The target is a phage tail protein.

Target sequence: MTLKKAITVEQSGAPASIHRIDSVTINFTANSTSVQMSSFYDDAARRANRTPLANSMLSVEGVPKAGKDPKAYVEAALVSPVPEGEDGDATLKQYATNRYAFSGAEIIAD

Starting binder sequence: SLSAEEISALAREAIRRAARRFGADPDDRDDFIVVYMLDDDDEEVVVFAGPATPEGRAELQRLIDAYRRR

Here is the predicted structure of the unmutated complex.
């Protein structure tokens, strides 16, 4: 499953429309979850395994409960609306991509 | 696709392996970091674990790097 949202890559200006979760890291001691993502021009580029236009690492809130799918947990957190008072900037950056850059993205089944 | 139960079983096995290697208690789940490596179609999940220590983190990074080179 992937996320669909047109997001500009800051360094190149290129539009990335398809975003894949590559890994989920859960630190139970710290109560934190981090996500590694690859962003592609479109789904054809993803399926062809072309070089991603951007890579992102984000932290999302908490950890999934025991027995819950960690990918589904992260997808729900990433697409959630921007909380009041938070920065909604949706630009992919080298090492400072906004936590809410993927807010409102469509979760696409393969 | 793997079910949530199958993914949980992989995570428990990864924790047990790490606990044996580092001499930790596999039942103290809160002492571990768990990494889920996802394939492109969600058809396979590889799970690594290690204690939340410098040594455990170093081993996790080695496993992740080896996985990415495959």
């Amino acid at each position: 499953m992937t996320l669909k949202k047109a997001i500009t890559v800051e360094q190149s200006g290129a539009p990335a429309s398809i975003h894949r979760i590559d890994s989920v890291t859960i630190n139970f001691t710290a109560n934190s979850t981090s996500v590694q993502m690859s962003s592609f021009y479109d789904d054809a580029a993803r399926r062809a395994n072309r070089t991603p236009l951007a890579n992102s690492m984000l932290s999302v809130e908490g950890v999934p409960k025991a027995g819950k799918d960690p990918k589904a947990y992260v997808e729900a957190a990433l697409v959630s609306p921007v909380p009041e008072g938070e920065d909604g900037d949706a630009t992919l950056k080298q090492y400072a991509t906004n936590r809410y850059a993927f807010s409102g993205a469509e979760i696409i089944a393969d | 696709s793997l079910s949530a139960e199958e993914i949980s079983a992989l995570a428990r096995e990864a924790i047990r392996r790490a606990a044996r290697r580092f001499g930790a208690d596999p039942d103290d789940r809160d002492d571990f970091i768990v990494v889920y490596m996802l394939d492109d179609d969600d058809e396979e999940v590889v799970v690594f674990a290690g204690p939340a220590t410098p040594e455990g983190r170093a081993e996790l990074q080695r496993l992740i790097d080896a996985y990415r080179r495959r």

Every structure and every effect on binding described here was computed, and none was measured.

The first round put tryptophan in place of the binder's Arg29 and lysine in place of its Arg68. Predicted affinity stayed about the same. From its loop, Trp29 lay against the target's Phe28 and Ala66, which the arginine had only grazed, while Lys68, in the second helix, just reached the target's Gln36. The binder's Ala4 and Ala52 also settled against the target's Asp69 and Thr29, respectively. The extra contact brought no net gain, and the starting design remained the reference.

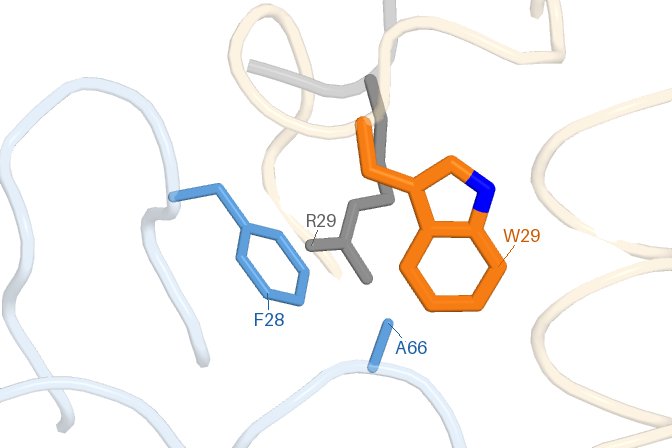
Tryptophan in place of Arg29 beside the target's Phe28 and Ala66, with the old side chain gray, the new one orange and target residues blue. Dashes in these pictures mark polar contacts in a single prediction; a bond that most other predictions lack is treated as absent in the text.

Next came glycine in place of Arg29, leucine in place of Asp30 and leucine in place of Met37. The predicted verdict was a badly impaired binder, in a different pose. Loop residue Asp30 had hydrogen-bonded through its backbone to the target's Thr29, whereas Leu30 found no lasting partner. On the binder's first strand, residue 37 moved from the target's Ser23 to Ile26. A flexible glycine beside a newly hydrophobic residue may have unsettled the loop.

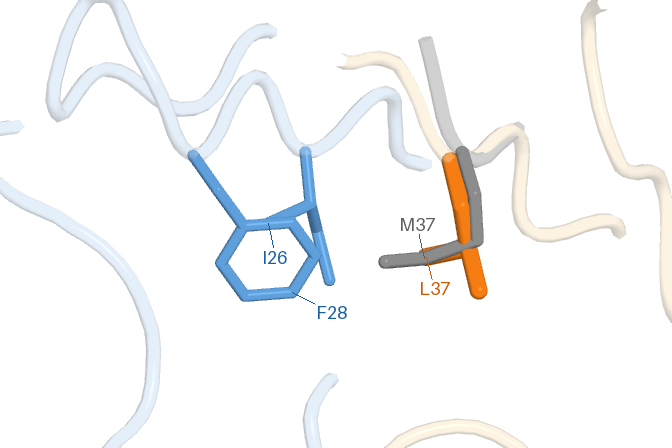
Leucine in place of Met37, with the designs superposed and the target's Ile26 and Phe28 drawn.

Grafting on threonine in place of Val35 and glutamate in place of Asp40 left the modelled grip essentially unchanged. Threonine, shaped much like valine, turned a packing contact with the target's Thr25 into a hydrogen bond. Glu40 kept the loop's salt bridge to the target's Arg20 but not the one to Arg46, and the binder's Tyr36 stopped resting on the target's Val24. The interface seemed to absorb these small exchanges, and the reference stood.

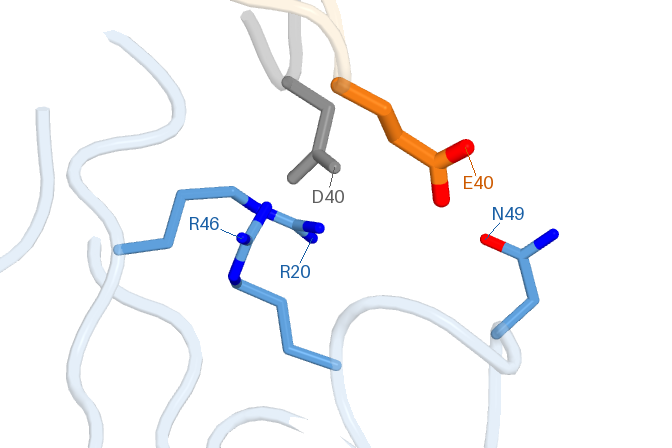
Glutamate in place of Asp40 near the target's Arg20, Arg46 and Asn49.

With isoleucine in place of Val35 and aspartate in place of Arg57, predicted affinity fell sharply. The binder took another pose, with Ile35 against the target's Val24 instead of Thr25. Arg57, in the second helix, had skimmed the target's Asn27; Asp57 now paired with the target's Lys71 but sat near the like charge of Asp69. Either the added bulk or the charge reversal could have prompted the move.

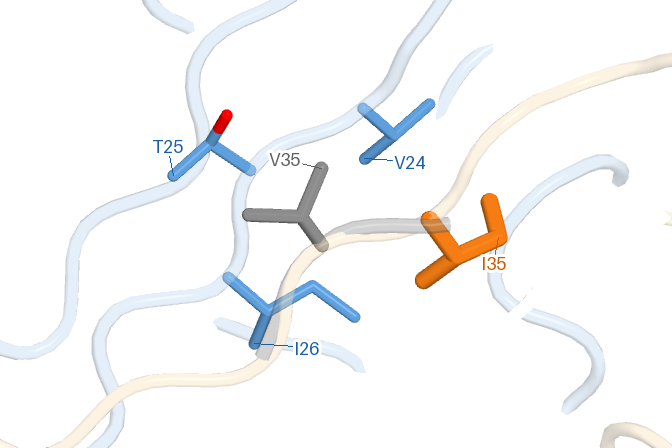
Isoleucine in place of Val35, shown with the target's Val24, Thr25 and Ile26.

The fifth round tried histidine in place of Ala4 and valine in place of Ile33, and the computed result was a weaker binder. His4, in the first helix, went beyond alanine's light touch, hydrogen-bonding to the backbone of the target's Gly67 and leaning on Asp69. Val33 still met the target's Asn27, though with a shorter side chain. The binder's Tyr36 lost the target's Val24, but that had happened without penalty in the third round, so it was hardly a full explanation.

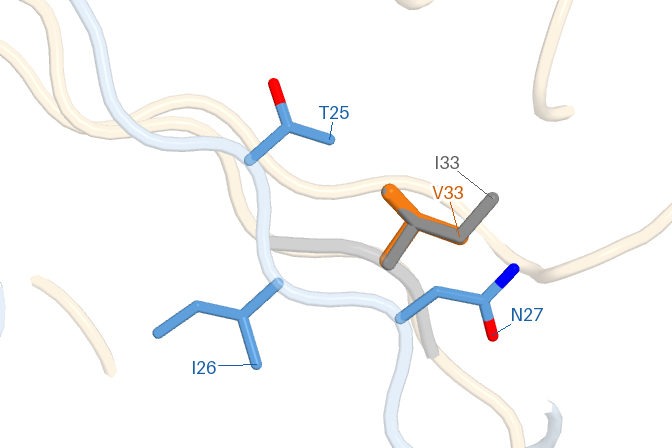
Valine in place of Ile33 opposite the target's Thr25, Ile26 and Asn27.

Introducing valine in place of Asp30, serine in place of Val34 and tryptophan in place of Asp40 greatly loosened the predicted grip. No reliable pose emerged. In the reference, Asp30 bonded to the target's Thr29, Val34 paired backbone to backbone with the target's Ile26, and Asp40 bridged to its Arg20 and Arg46. Serine favors a strand less than valine does, which may have weakened the pairing, but both flanking loops had changed too.

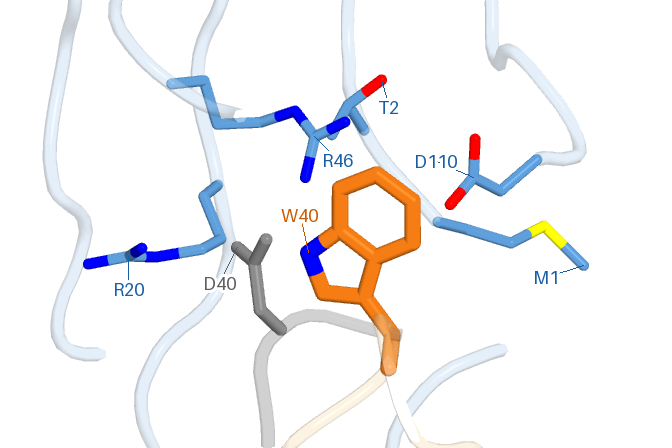
Tryptophan in place of Asp40, with target residues including Arg20, Arg46 and Asp110.

After methionine went in place of Ala4, tyrosine in place of Arg29 and methionine in place of Ile33, affinity was predicted to be lower. Met4 spread across the target's Gly67, Lys68 and Asp69, while Tyr29 only brushed its Phe28. Met33 stayed on the target's Asn27, and the binder's Tyr36 again let go of the target's Val24. Losing isoleucine's branched, strand-favoring side chain may have outweighed the added contact from the helix.

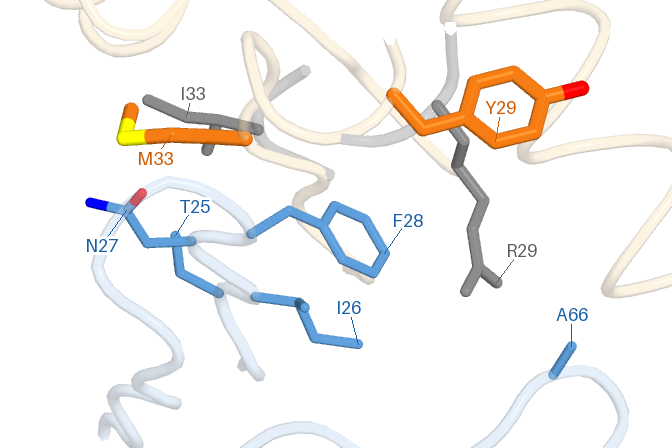
Methionine in place of Ile33 and tyrosine in place of Arg29, along the target's Thr25 to Phe28 and Ala66.

The eighth round combined leucine in place of Ile7, glutamine in place of Ile33 and lysine in place of Arg68. It was modelled as a poorer binder. Leu7, in the first helix, kept the contact with the target's Pro70 and Gln33 kept that with its Asn27, while Tyr36 of the binder came off the target's Val24. Since Lys68 had been tolerated earlier, suspicion fell on the two replaced isoleucines, though the contacts could not separate them.

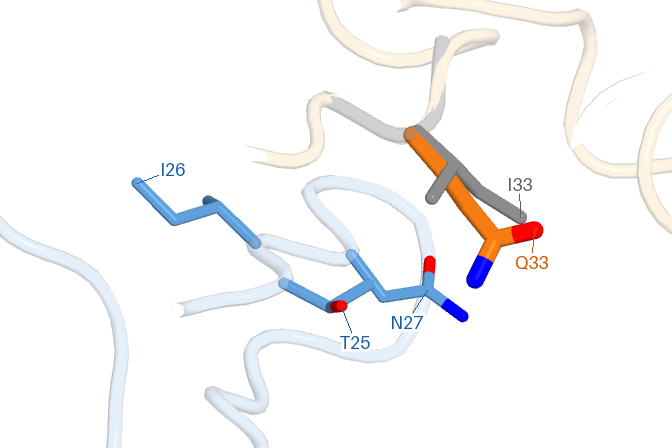
Glutamine in place of Ile33 facing the target's Thr25, Ile26 and Asn27.

Placing valine in place of Ile7, lysine in place of Arg29 and glutamate in place of Tyr36 made the computed hold far weaker. The binder had no dependable placement. Tyr36 had paired its backbone with the target's Val24 and nestled among Val24, Ile26 and Pro70, the last also touched by the binder's Ile7. A carboxylate is a poor match for such a hydrophobic patch, and shortening residue 7 could have compounded the problem.

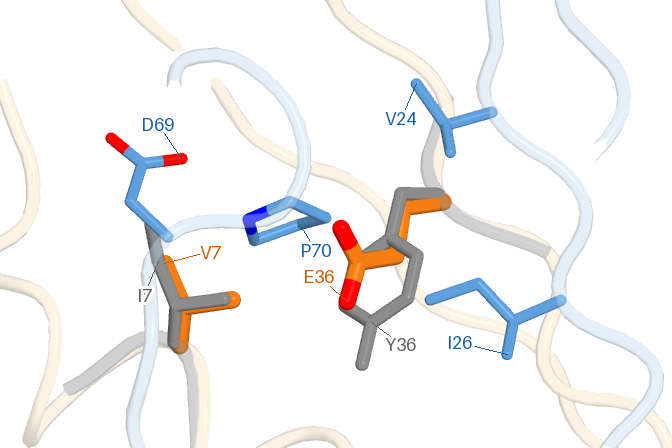
Glutamate in place of Tyr36 and valine in place of Ile7, overlaid on the reference with the target's Val24, Ile26, Asp69 and Pro70.

With tryptophan in place of Phe32 and valine in place of Ile33, the predicted affinity dropped. Phe32 had only lightly met the target's strand, whereas Trp32 made a backbone hydrogen bond with the target's Phe28. Val33 remained on the target's Asn27, and the binder's Ala4 gained the target's Asp69. These contacts did not explain the decline, but every variant lacking Ile33 had lost ground, suggesting that isoleucine fitted best there.

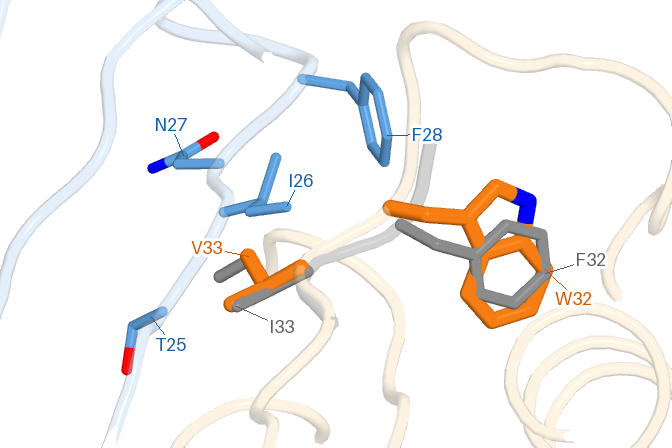
Tryptophan in place of Phe32 and valine in place of Ile33, alongside the target's Thr25 to Phe28.

The following round took arginine in place of Phe32 and methionine in place of Tyr36. The prediction was a much poorer binder, differently posed. Arg32 ended up just touching the target's Lys71, while Met36 made backbone bonds to the target's Val24 and Ile26 and lay against Thr25. Strand pairing survived in altered form without tyrosine's hydrophobic contacts, so the aromatic side chains may have helped set its alignment.

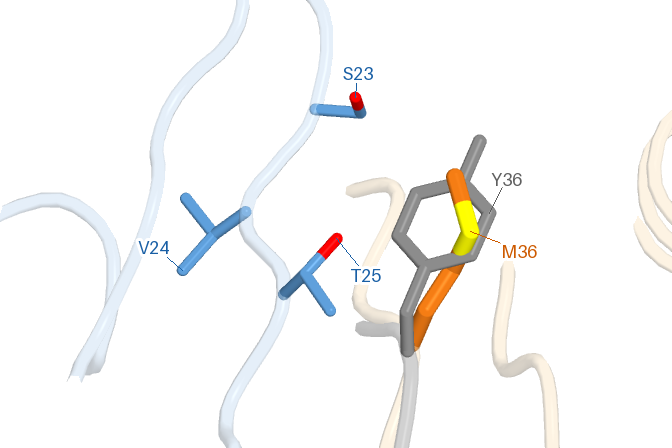
Methionine in place of Tyr36, with the designs superposed and the target's Ser23, Val24 and Thr25 drawn.

Grafting glutamate in place of Asp30 and glycine in place of Asp42 made no real difference to the expected grip. Glu30 preserved the backbone bonds to the target's Thr29, along with the negative charge. Gly42 gave up the loop's packing and salt bridge with the target's Lys71, which suggested that this ion pair was dispensable here. The starting design was still the reference.

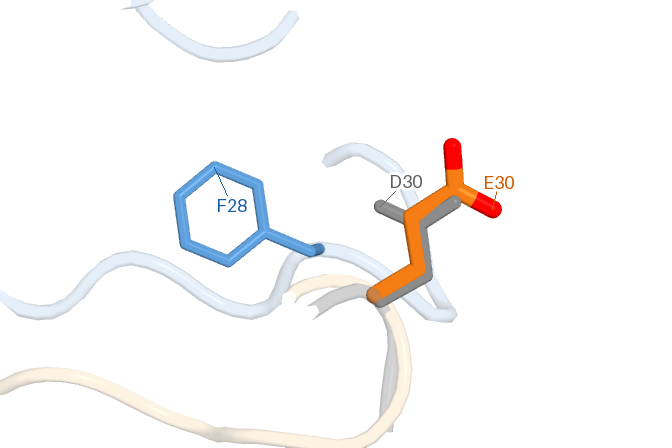
Glutamate in place of Asp30 near the target's Phe28.

After glutamine went in place of Asp31 and isoleucine in place of Leu38, predicted affinity rose. Gln31, like the aspartate, merely grazed the target's Thr29 from its loop. Ile38 kept the backbone bond to the target's Asp22 and the contact with Lys71, but gave up leucine's contact with Ile21. No new contact at either position explained the gain; isoleucine may have steadied the strand, or removing a charge may have helped the loop. Both changes were carried into a new reference.

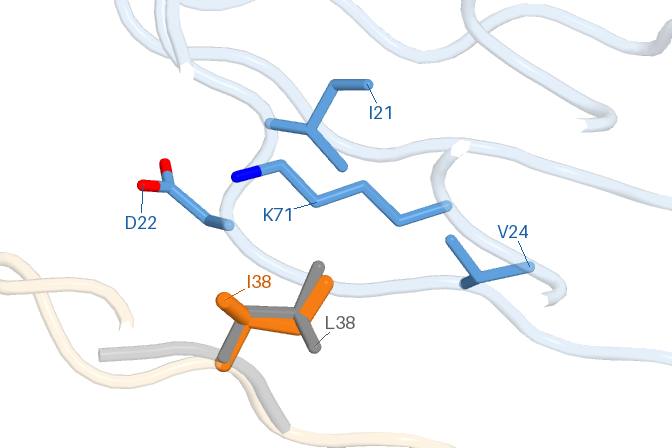
Isoleucine in place of Leu38 among the target's Ile21, Asp22, Val24 and Lys71.

The fourteenth round brought alanine in place of Ser8, proline in place of Asp40 and arginine in place of Glu43. The computed verdict was an improved binder. Ala8 stayed at the fringe of the target's Gly67, neither residue at position 43 held a target contact, and Pro40 surrendered the salt bridge to the target's Arg20. The benefit may therefore have been internal, since alanine favors a helix, proline stiffens a loop and arginine offsets neighboring acids. All three changes joined the reference.

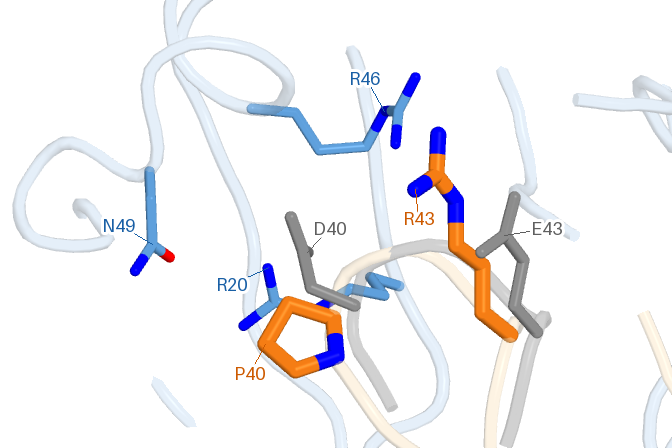
Proline in place of Asp40 and arginine in place of Glu43, with the target's Arg20, Arg46 and Asn49.

Adding phenylalanine in place of Ile7, leucine in place of Val34 and glutamate in place of Asp42 loosened the modelled grip. Phe7 reached the target's Asp69 as well as Pro70, and Leu34 kept valine's contacts with the target's Ile26 and Phe28. Glu42 retained bonds to the target's Met1 and Lys71 but approached the like-charged Asp110. Meanwhile the binder's Ala4 left the target's Asp69, and its Phe32 lost a backbone bond to the target's Phe28 that the reference had by then acquired. The larger side chains may have nudged the interface apart.

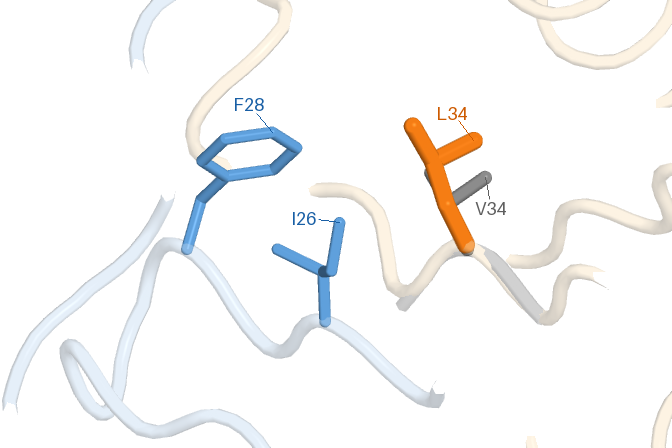
Leucine in place of Val34 beside the target's Ile26 and Phe28.

With alanine in place of Phe32 and lysine in place of Pro40, affinity was predicted to be far lower, and no trustworthy pose was found. Phe32 had paired with the backbone of the target's Phe28. Alanine could make the same bond in principle, so the ring may have been supporting the strand. Lysine also put a positive charge where proline had lain near the target's Arg20 and Arg46, and either change could have been responsible.

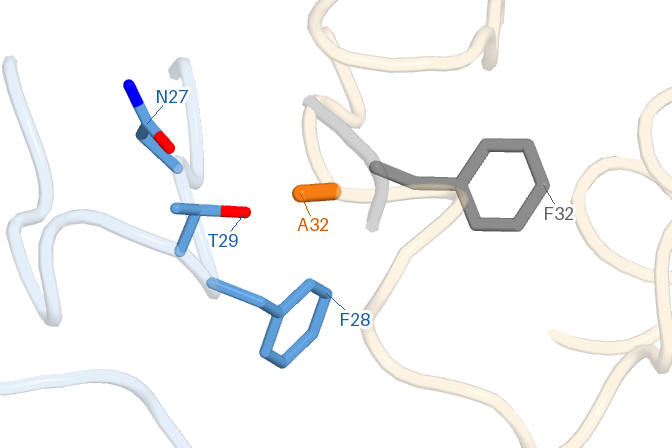
Alanine in place of Phe32, shown with the target's Asn27, Phe28 and Thr29.

Then came arginine in place of Val34 and threonine in place of Tyr36, giving a severely impaired binder in the prediction. It could not be placed with any certainty. Val34 had rested against the target's Phe28, and Tyr36 against its Val24, Ile26 and Pro70. Alternate strand residues point the same way, so a charged side chain and a small polar one probably spoiled a continuous hydrophobic face.

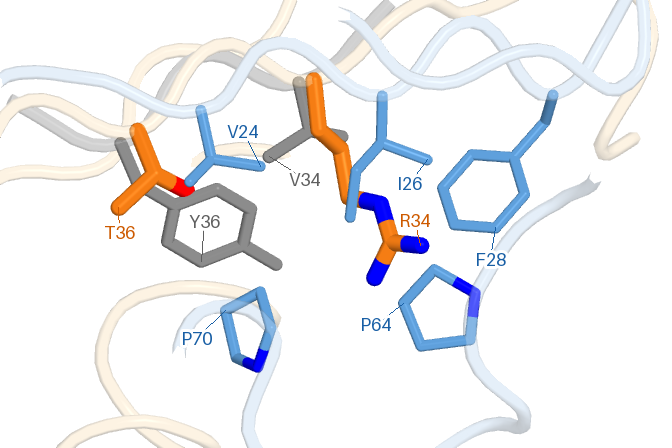
Threonine in place of Tyr36 and arginine in place of Val34, overlaid on the reference with the target's Val24, Ile26, Phe28, Pro64 and Pro70.

Introducing asparagine in place of Asp41, lysine in place of Asp42 and alanine in place of Arg68 weakened the predicted hold. Asn41 gained only a glancing contact with the target's Asn49. Lys42 lost aspartate's bonds to the target's Met1 backbone and Lys71, and Ala68 lost arginine's hydrogen bond to the target's Gln36. As glycine had been tolerated at position 42, repulsion from Lys71 or the loss of Arg68 seemed likelier causes than the missing salt bridge alone.

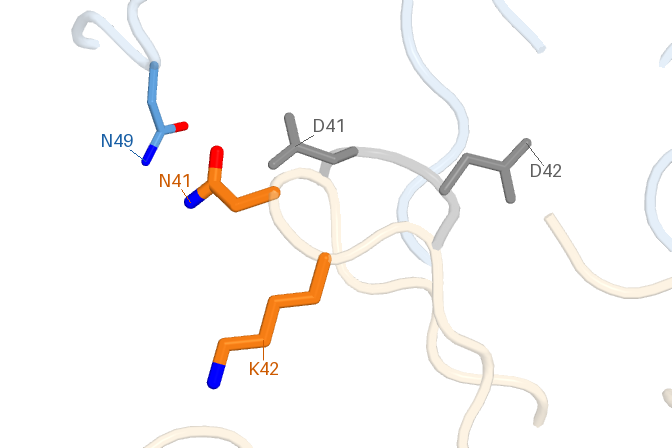
Lysine in place of Asp42 and asparagine in place of Asp41, with the designs superposed and the target's Asn49 drawn.

After tyrosine went in place of Asp30 and valine in place of Ile38, computed affinity fell steeply. Tyr30 kept the backbone bonds to the target's Thr29. Val38 stayed paired with the target's Asp22, but its shorter side chain now lay against that residue instead of Lys71. Such modest shifts did not account for so large a loss, although leucine and valine at position 30 had also accompanied steep declines.

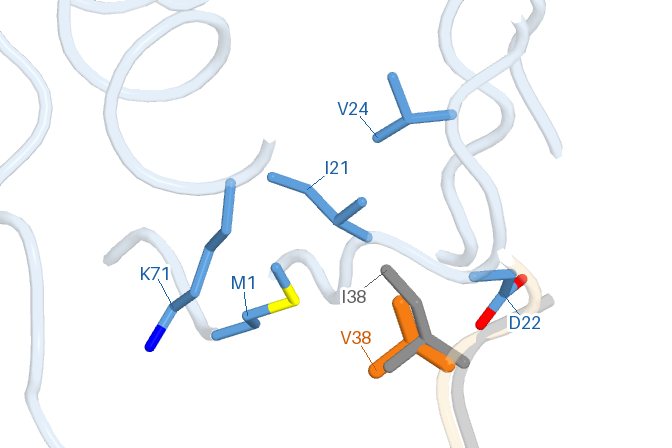
Valine in place of Ile38, with the target's Met1, Ile21, Asp22, Val24 and Lys71.

The best design overall was the reference from the fourteenth round, carrying Ala8, Gln31, Ile38, Pro40 and Arg43. It was predicted to bind far better than the starting design, with a confidently modelled interface.

Final binder sequence: SLSAEEIAALAREAIRRAARRFGADPDDRDQFIVVYMIDPDDREVVVFAGPATPEGRAELQRLIDAYRRR

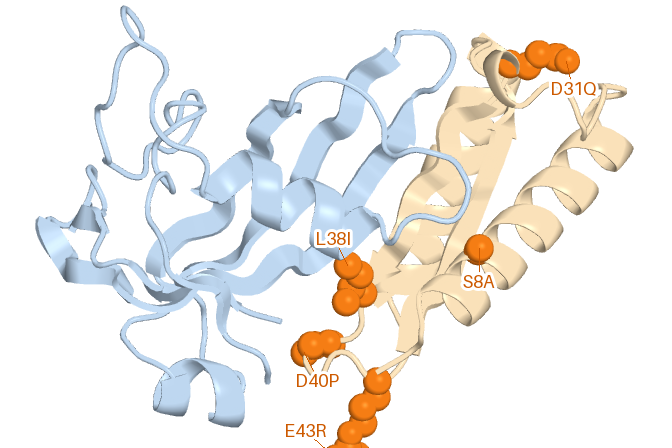
The whole final complex, with the target pale blue, the binder pale orange and side chains that differ from the start as orange spheres.

For this target, the predictions favored a binder strand paired along the target's Asp22 to Phe28, through the backbones of binder residues 32, 34, 36 and 38, with residue 30 continuing onto the target's Thr29. They favored Tyr36 against the target's Val24, Ile26 and Pro70, supported by the binder's Ile7, along with phenylalanine at 32, valine at 34 and branched isoleucines at 33 and 38. Position 35 accepted valine or threonine, and position 30 aspartate or glutamate. Beyond the strand, the best model had proline at 40, aspartate at 42 facing the target's Lys71, and arginine at 68 reaching the target's Gln36.

Because changes always came in groups, these individual preferences remain inferences. The predictions disfavored charged or small polar side chains at binder positions 34 and 36, replacing the ring at 32, hydrophobic residues at 30, and lysine at 40 or 42 near the target's basic residues. Extra contacts from larger side chains at 4, 7 or 29 brought no net predicted benefit, whereas the changes that were kept preserved the strand pairing and plausibly steadied the binder around it.